# Reshaping a minibinder for a Burkholderia HEPN protein

The target is a HEPN domain-containing protein from Burkholderia, possibly just one domain of it: MVAQTYRRIDLALAQLDAALRLFLEYREFAAAITLAGAAEEVLGKEVNRRGRQVALDRRVIRYAAQDRKDAIAEANRVRNALKHFGDHEQSDITADLEEAARWMLERACENAHQLELEVPRSDAFGAWYHKMLIERHAAPPTEQPTIE

The starting design is a helical minibinder of 76 residues: MRRFFQTVRDALALRELVARDPANAERARELVSALIRDAGDVVKSSGPADKRELRELIYRLSGVADTVDYYAEARQ

Computed backbone of the complex, before any changes:
């Protein structure tokens, strides 16, 4: 075996695409959160180095003021639970893992976009996301034929 | 197409508007829902760069939609 040199951005993009595959094709949300979180962090550092605004900073205004602190704590809680387990922490976590994965994937994809980069599954995630929004917020009422 | 993108960008401000005055929540919900529905047709007619930009705007619009629904449901 021979050590090789890699660009960290290329590895982060590979991690992001793998996280998208886990999310979209296997519904493995905990694994997707971990890989997407690693990619989000590396891509975000490069966004900062270029003087651009990272996804987390822009996303903070998505929440109502009273919910912002709670939303940030919830995002950190799930990610930290997957990495750390201390003696004083509960052995169980209650979370919507699909939702947590969606959020982390969205942050990572936005950071990649700020670097003008995409991964092979970027379009598929966008399509999934739009369908999810239709189902949550824009599904038309079901109409039934008028009986005459 | 550029008018639709600007309309979505303007709608991002609805999050703060509804938070300050929840009476607007149901009308804001209707506007956001219409934008989400219309985005499908815009994507189909868009080139690659515009598709990437719309994807980003849709991600940001998601938070507005969640906020608007929260306040609309809280008033019921």
């Amino acid at each position: 075996m021979v050590a090789q040199t890699y660009r960290r951005i290329d590895l982060a993009l590979a991690q992001l695409d793998a996280a998208l595959r886990l999310f979209l094709e296997y519904r493995e949300f905990a694994a997707a959160i971990t890989l997407a979180g690693a990619a989000e962090e590396v891509l975000g550092k490069e966004v900062n180095r270029r003087g651009r605004q990272v996804a987390l900073d822009r996303r903070v205004i998505r929440y109502a003021a009273q919910d912002r602190k709670d939303a940030i704590a919830e995002a950190n809680r799930v990610r930290n639970a997957l990495k750390h387990f201390g003696d004083h922490e509960q052995s169980d976590i209650t979370a919507d893992l699909e939702e947590a994965a969606r959020w982390m994937l969205e942050r990572a994809c936005e950071n990649a976009h700020q670097l003008e980069l995409e991964v092979p599954r970027s379009d598929a995630f966008g399509a999934w996301y739009h369908k999810m929004l239709i189902e949550r917020h824009a599904a038309p009422p079901t109409e039934q034929p008028t009986i005459e | 197409m550029r008018r639709f993108f600007q309309t979505v960008r303007d709608a991002l401000a609805l999050r703060e508007l509804v938070a300050r005055d929840p009476a607007n929540a149901e009308r804001a919900r209707e506007l956001v829902s219409a934008l989400i529905r219309d985005a499908g047709d815009v994507v189909k007619s868009s080139g690659p760069a515009d598709k990437r930009e719309l994807r980003e705007l849709i991600y940001r619009l998601s938070g507005v939609a969640d906020t608007v629904d929260y306040y609309a449901e809280a008033r019921q």

The site is mostly helical. Target residues Phe125, Tyr129, Leu133 and Ile134 form a hydrophobic stretch alongside His130 and His137, while Glu106, Glu110, Glu118 and Asp123 supply negative charge. The binder meets this surface mainly with helices 2 and 3.

All structures and binding effects here are computed predictions, not measurements. Each step makes a substitution in the parent, the best design so far.

## Step 1: E56Q

With E56Q, predicted binding improves. Glu56, on binder helix 3, lies against the target's Glu110 and His113, putting negative charges close together. Glutamine is similar in size but neutral. It keeps the His113 contact and leaves Glu110, while binder Arg60 gains a contact with target Arg58. Relief of repulsion is the likely benefit, and this design becomes the parent.

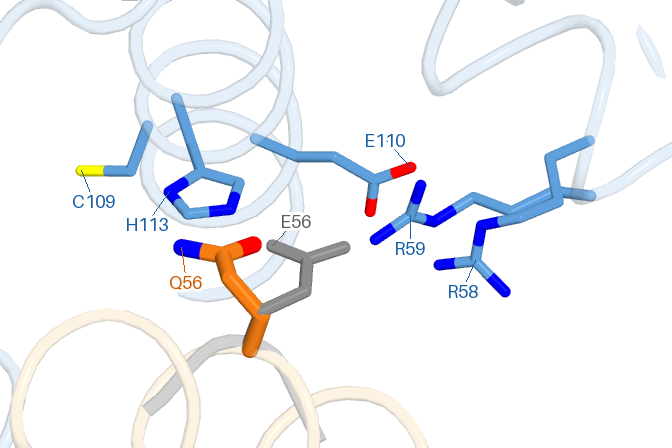
E56Q near target Glu110 and His113, with the old side chain in gray, the new one in orange and target residues in blue. These views use one predicted model apiece and draw its polar contacts as dashes; the text goes by what most predictions agree on, which may be fewer bonds.

## Step 2: Y59V

What Y59V does, basically, is sharply reduce predicted binding. Tyr59, on binder helix 3, rests against the target's Glu106, Phe125 and Tyr129. With valine, no reliable bound arrangement emerges. A short, branched side chain probably cannot cover the surface that the ring does.

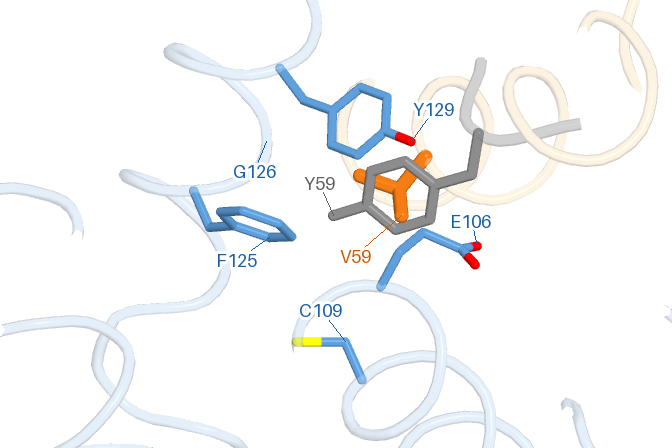
Y59V beside target Glu106, Phe125 and Tyr129.

## Step 3: Y59H

Introducing Y59H greatly lowers the binder's expected affinity. The binder settles in a different arrangement, with His59 against target Glu74, Ala75 and Trp103 in place of tyrosine's partners. Histidine's smaller, more polar ring seems a poor match for the original aromatic patch.

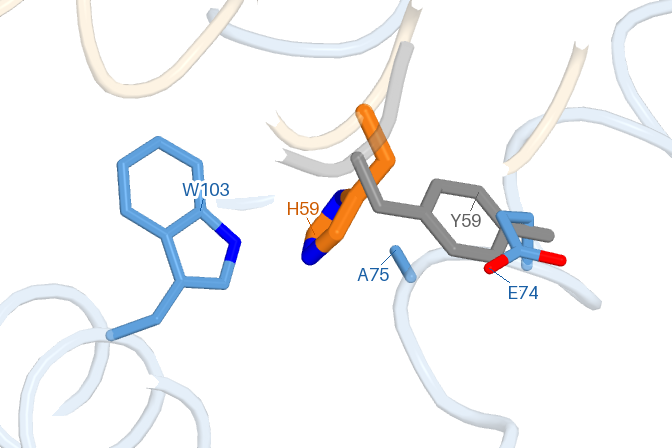
Y59H with target Glu74, Ala75 and Trp103, the old binder superimposed on the new pose.

## Step 4: Y59L

When Y59L is applied, the hold on the target should weaken severely. As with valine, the binder cannot be placed with confidence. Leucine is larger and still hydrophobic, which suggests that a greasy side chain alone cannot replace tyrosine's long, flat shape. Tyr59 stays.

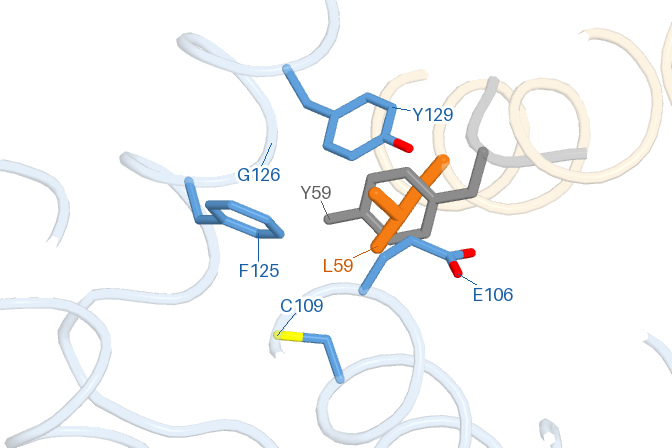
Y59L among target Glu106, Phe125 and Tyr129.

## Step 5: D69P

With D69P, modelled binding weakens greatly. Asp69, late in binder helix 3, hydrogen-bonds to target His137, whereas proline makes no lasting contact. The binder shifts, bringing its Ser62 and Asp66 to target Arg102, and Asp66 close to the like-charged target Glu99. Proline lacks a backbone amide hydrogen, so it may distort the helix as well as removing the bond.

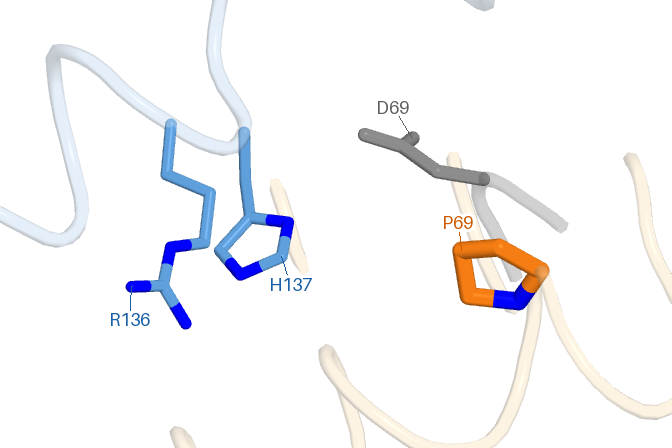
D69P near target Arg136 and His137.

## Step 6: R52F

The effect of R52F is a steep drop in predicted binding. In the parent, Arg52 of helix 3 leans on target Glu118. Phenylalanine touches Glu118 too and adds target His113, Glu116 and Leu117, while binder Arg60 loses its contact with target Arg58. Wider contact apparently cannot make up for removing a positive charge from an acidic neighborhood.

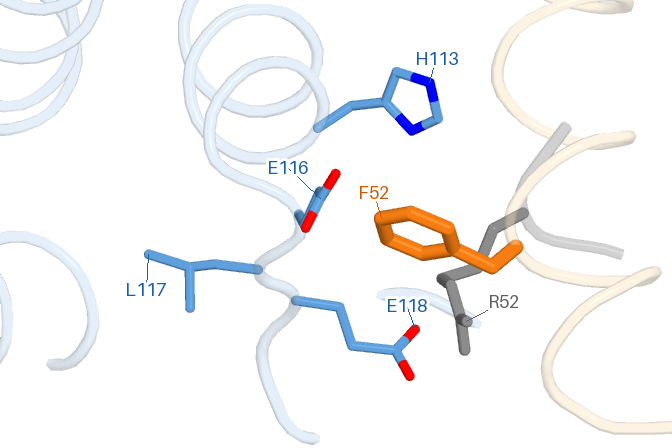
R52F with target His113, Glu116, Leu117 and Glu118.

## Step 7: I36Y

Putting I36Y into the binder lowers its computed affinity drastically. Ile36, on helix 2, nestles among the target's Leu133, Ile134, His137 and Ala138, and its backbone hydrogen-bonds to target His130. The tyrosine variant yields no dependable complex, plausibly because the ring is too bulky for that space.

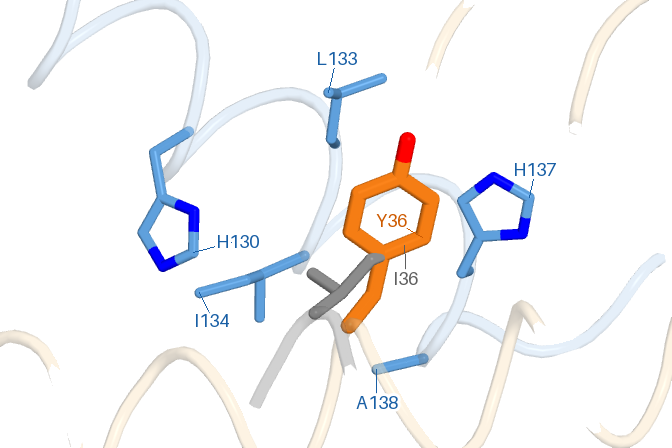
I36Y among target His130, Leu133, Ile134 and His137.

## Step 8: R52E

Once R52E is made, binding should be much weaker. Binder position 52 trades its contact with target Glu118 for one with His113, and nearby binder Arg55 loses its salt bridge to Glu118. New hydrogen bonds to target Ser122 and His130 do not compensate. Together with R52F, this suggests that the acidic edge of the site prefers a positive partner.

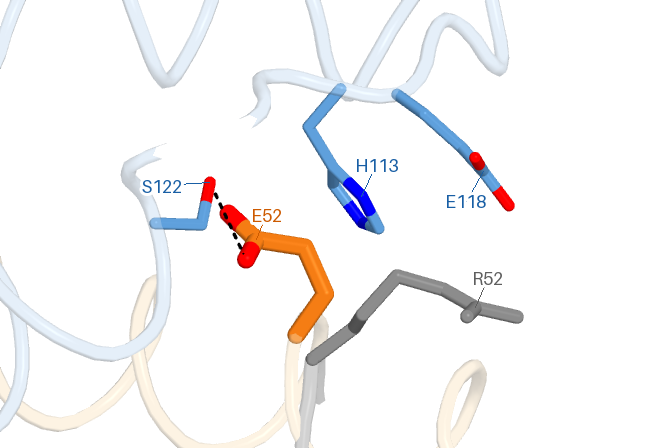
R52E near target His113, Glu118 and Ser122.

## Step 9: I58L

With I58L, computed binding improves. Ile58, on binder helix 3, touches target Tyr129. Leucine reaches target His130 and Leu133 instead, and binder Ser62 gives up its own contact with Leu133. Moving the branch one carbon outward may fit this surface better, and leucine generally suits helices better than isoleucine does. The parent now carries E56Q+I58L.

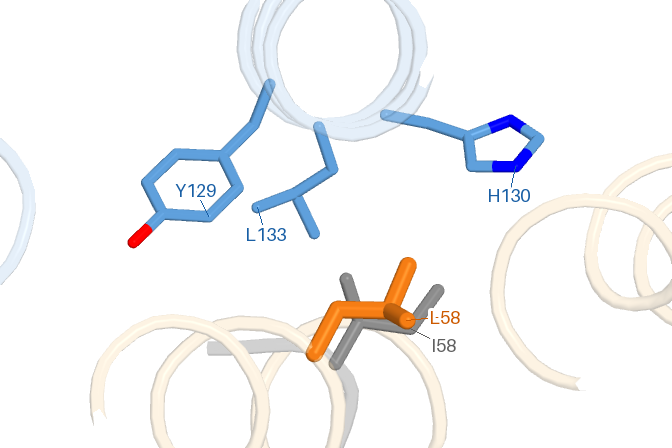
I58L beside target Tyr129, His130 and Leu133.

## Step 10: Y59H

What Y59H does to the updated parent is cut predicted binding heavily. Binder Tyr59 still sits against target Glu106, Phe125 and Tyr129, and with histidine the placement becomes uncertain. Having Leu58 next door does not appear to ease the need for tyrosine.

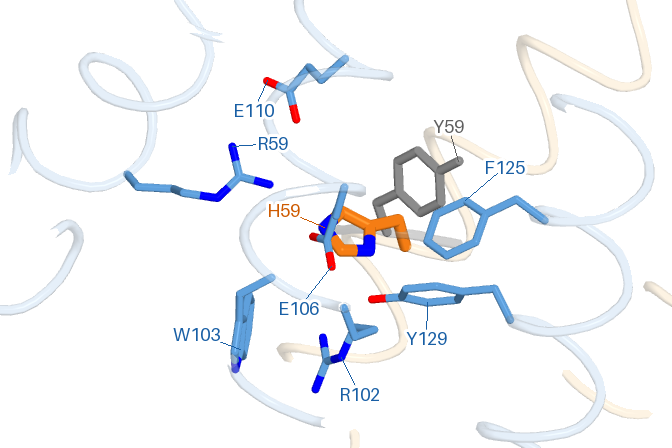
Y59H, with the variant overlaid on the parent's pose, near target Glu106, Phe125 and Tyr129.

## Step 11: Y59M

Introducing Y59M leaves the expected affinity far lower. Methionine reaches the same target residues as tyrosine: Glu106, Phe125 and Tyr129. Yet the binder shifts, rearranging how helix 2 meets target His137 and Ala138. A flexible chain probably cannot brace the interface like tyrosine's broad ring, even when it has the same neighbors.

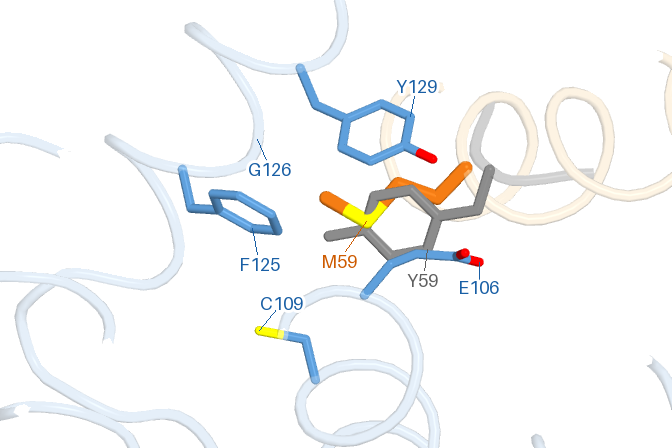
Y59M against target Glu106, Phe125 and Tyr129.

## Step 12: I36Y

When I36Y is applied with Leu58 in place, binding should fall sharply. Isoleucine's fit beside target Leu133 and Ile134 again gives way to a complex that cannot be modelled reliably. Seeing this in both parents strengthens the case for a compact side chain here.

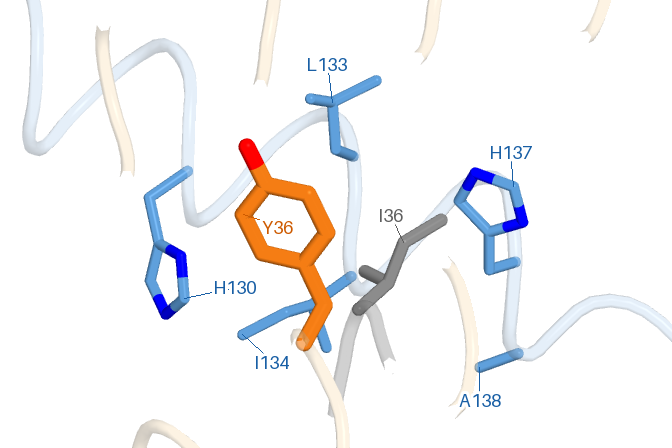
I36Y with target Leu133, Ile134, His137 and Ala138.

## Step 13: F4H

With F4H, predicted binding weakens greatly. Neither residue at this position on binder helix 1 holds a consistent contact with the target. Elsewhere, target His130 loses its contact with binder Ala39 and gains a hydrogen bond to the backbone of binder Gly40. These small changes do not explain the loss, though Phe4 may support the binder's own fold.

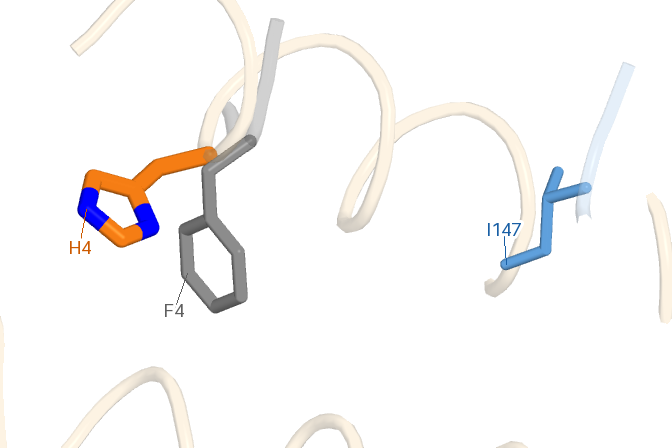
F4H shown with target Ile147.

## Step 14: R60E

What R60E does is reduce modelled binding. Arg60, on binder helix 3, lies against target Arg58 despite their like charges. Glutamate turns that pairing into a salt bridge, and binder Arg52 gains one with target Glu118. The contacts look favorable, so they do not account for the result. The parent keeps Arg60.

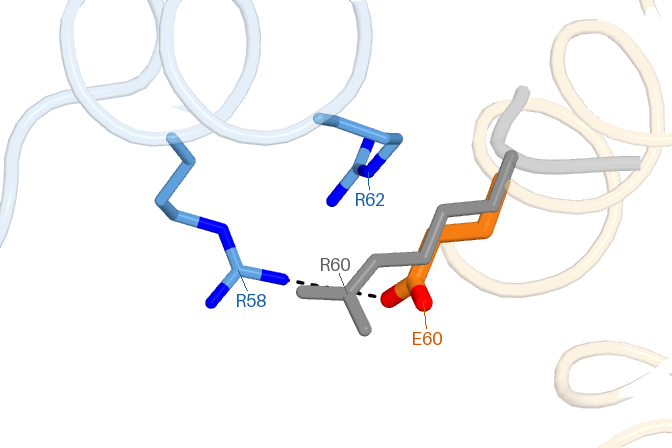
R60E near target Arg58 and Arg62.

## Step 15: R3K

Introducing R3K keeps the predicted affinity about where it was. Neither arginine nor lysine at this spot on binder helix 1 engages the target steadily, and the positive charge is preserved, which probably explains the tolerance. The substitution is not carried forward.

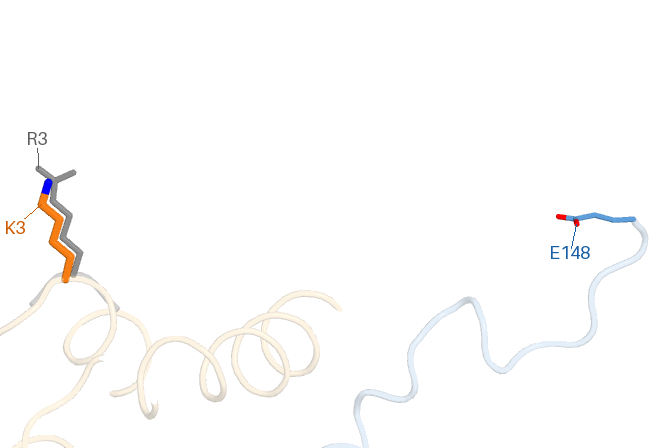
R3K shown with target Glu148.

## Step 16: D66V

When D66V is applied, binding should persist roughly unchanged. Asp66, on binder helix 3, hydrogen-bonds to target His137, which valine only grazes. That bond seems dispensable, perhaps because binder Asp69 also holds His137. The parent stays as it is.

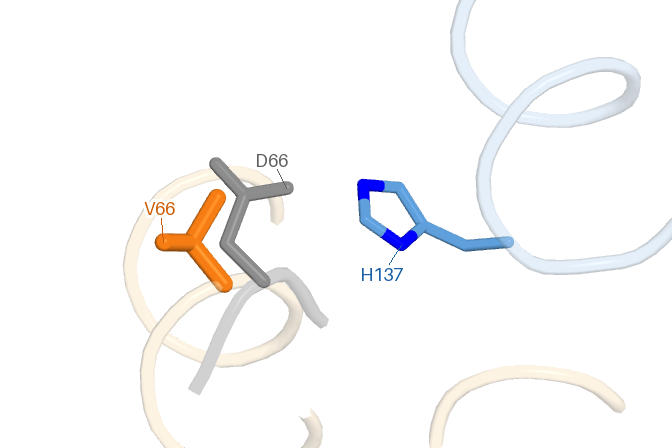
D66V beside target His137.

## Step 17: S33R

With S33R, computed binding holds about steady. Ser33, on binder helix 2, hydrogen-bonds to the backbone of target His137 and touches Ala138. Arginine does the same and also lies against His137, with no evident benefit. The position seems to have room for either, and Ser33 is retained.

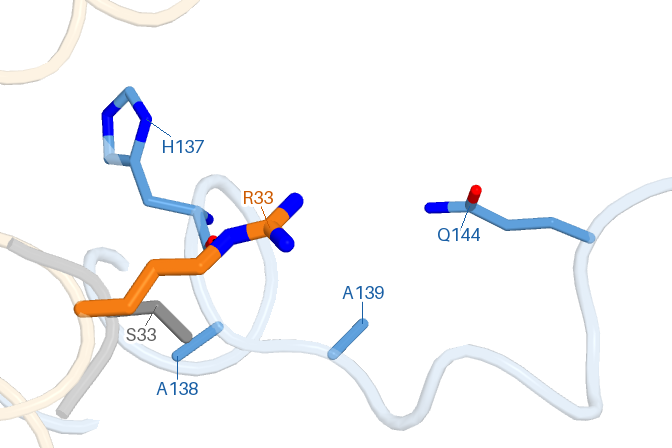
S33R near target His137, Ala138 and Ala139.

## The final design: E56Q+I58L

The best design is E56Q+I58L, with a confidently modelled interface and far better predicted binding than the start: MRRFFQTVRDALALRELVARDPANAERARELVSALIRDAGDVVKSSGPADKRELRQLLYRLSGVADTVDYYAEARQ

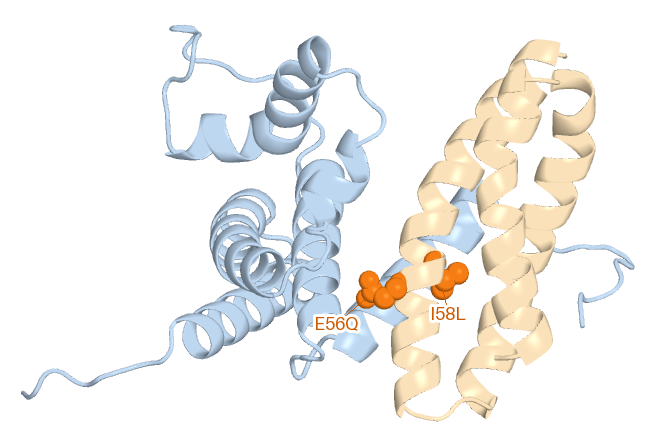
The final complex, with the target in pale blue, the binder in pale orange and the changed side chains, Gln56 and Leu58, as orange spheres.

## What this target wants

The predictions favor a closely fitted hydrophobic center. That means tyrosine at binder position 59 against target Phe125 and Tyr129, a compact isoleucine at 36 against target Leu133 and Ile134, and leucine at 58 against target His130 and Leu133.

Along the target's acidic edge, they favor arginine at binder position 52 and neutral glutamine over glutamate at 56, with the untested Arg55 bridging to target Glu118 and Asp123. Near target His137, they favor keeping the hydrogen-bonding Asp69, although only proline is compared with it. Binder positions 3, 33 and 66 tolerate the substitutions tried.

The changes to avoid, by these predictions, are smaller or nonaromatic replacements for Tyr59, a bulky ring at 36, proline at 69, loss of the positive charge at 52, and glutamate at 56 or 60. Binder Phe4 is also worth keeping, even though it has no stable contact with the target.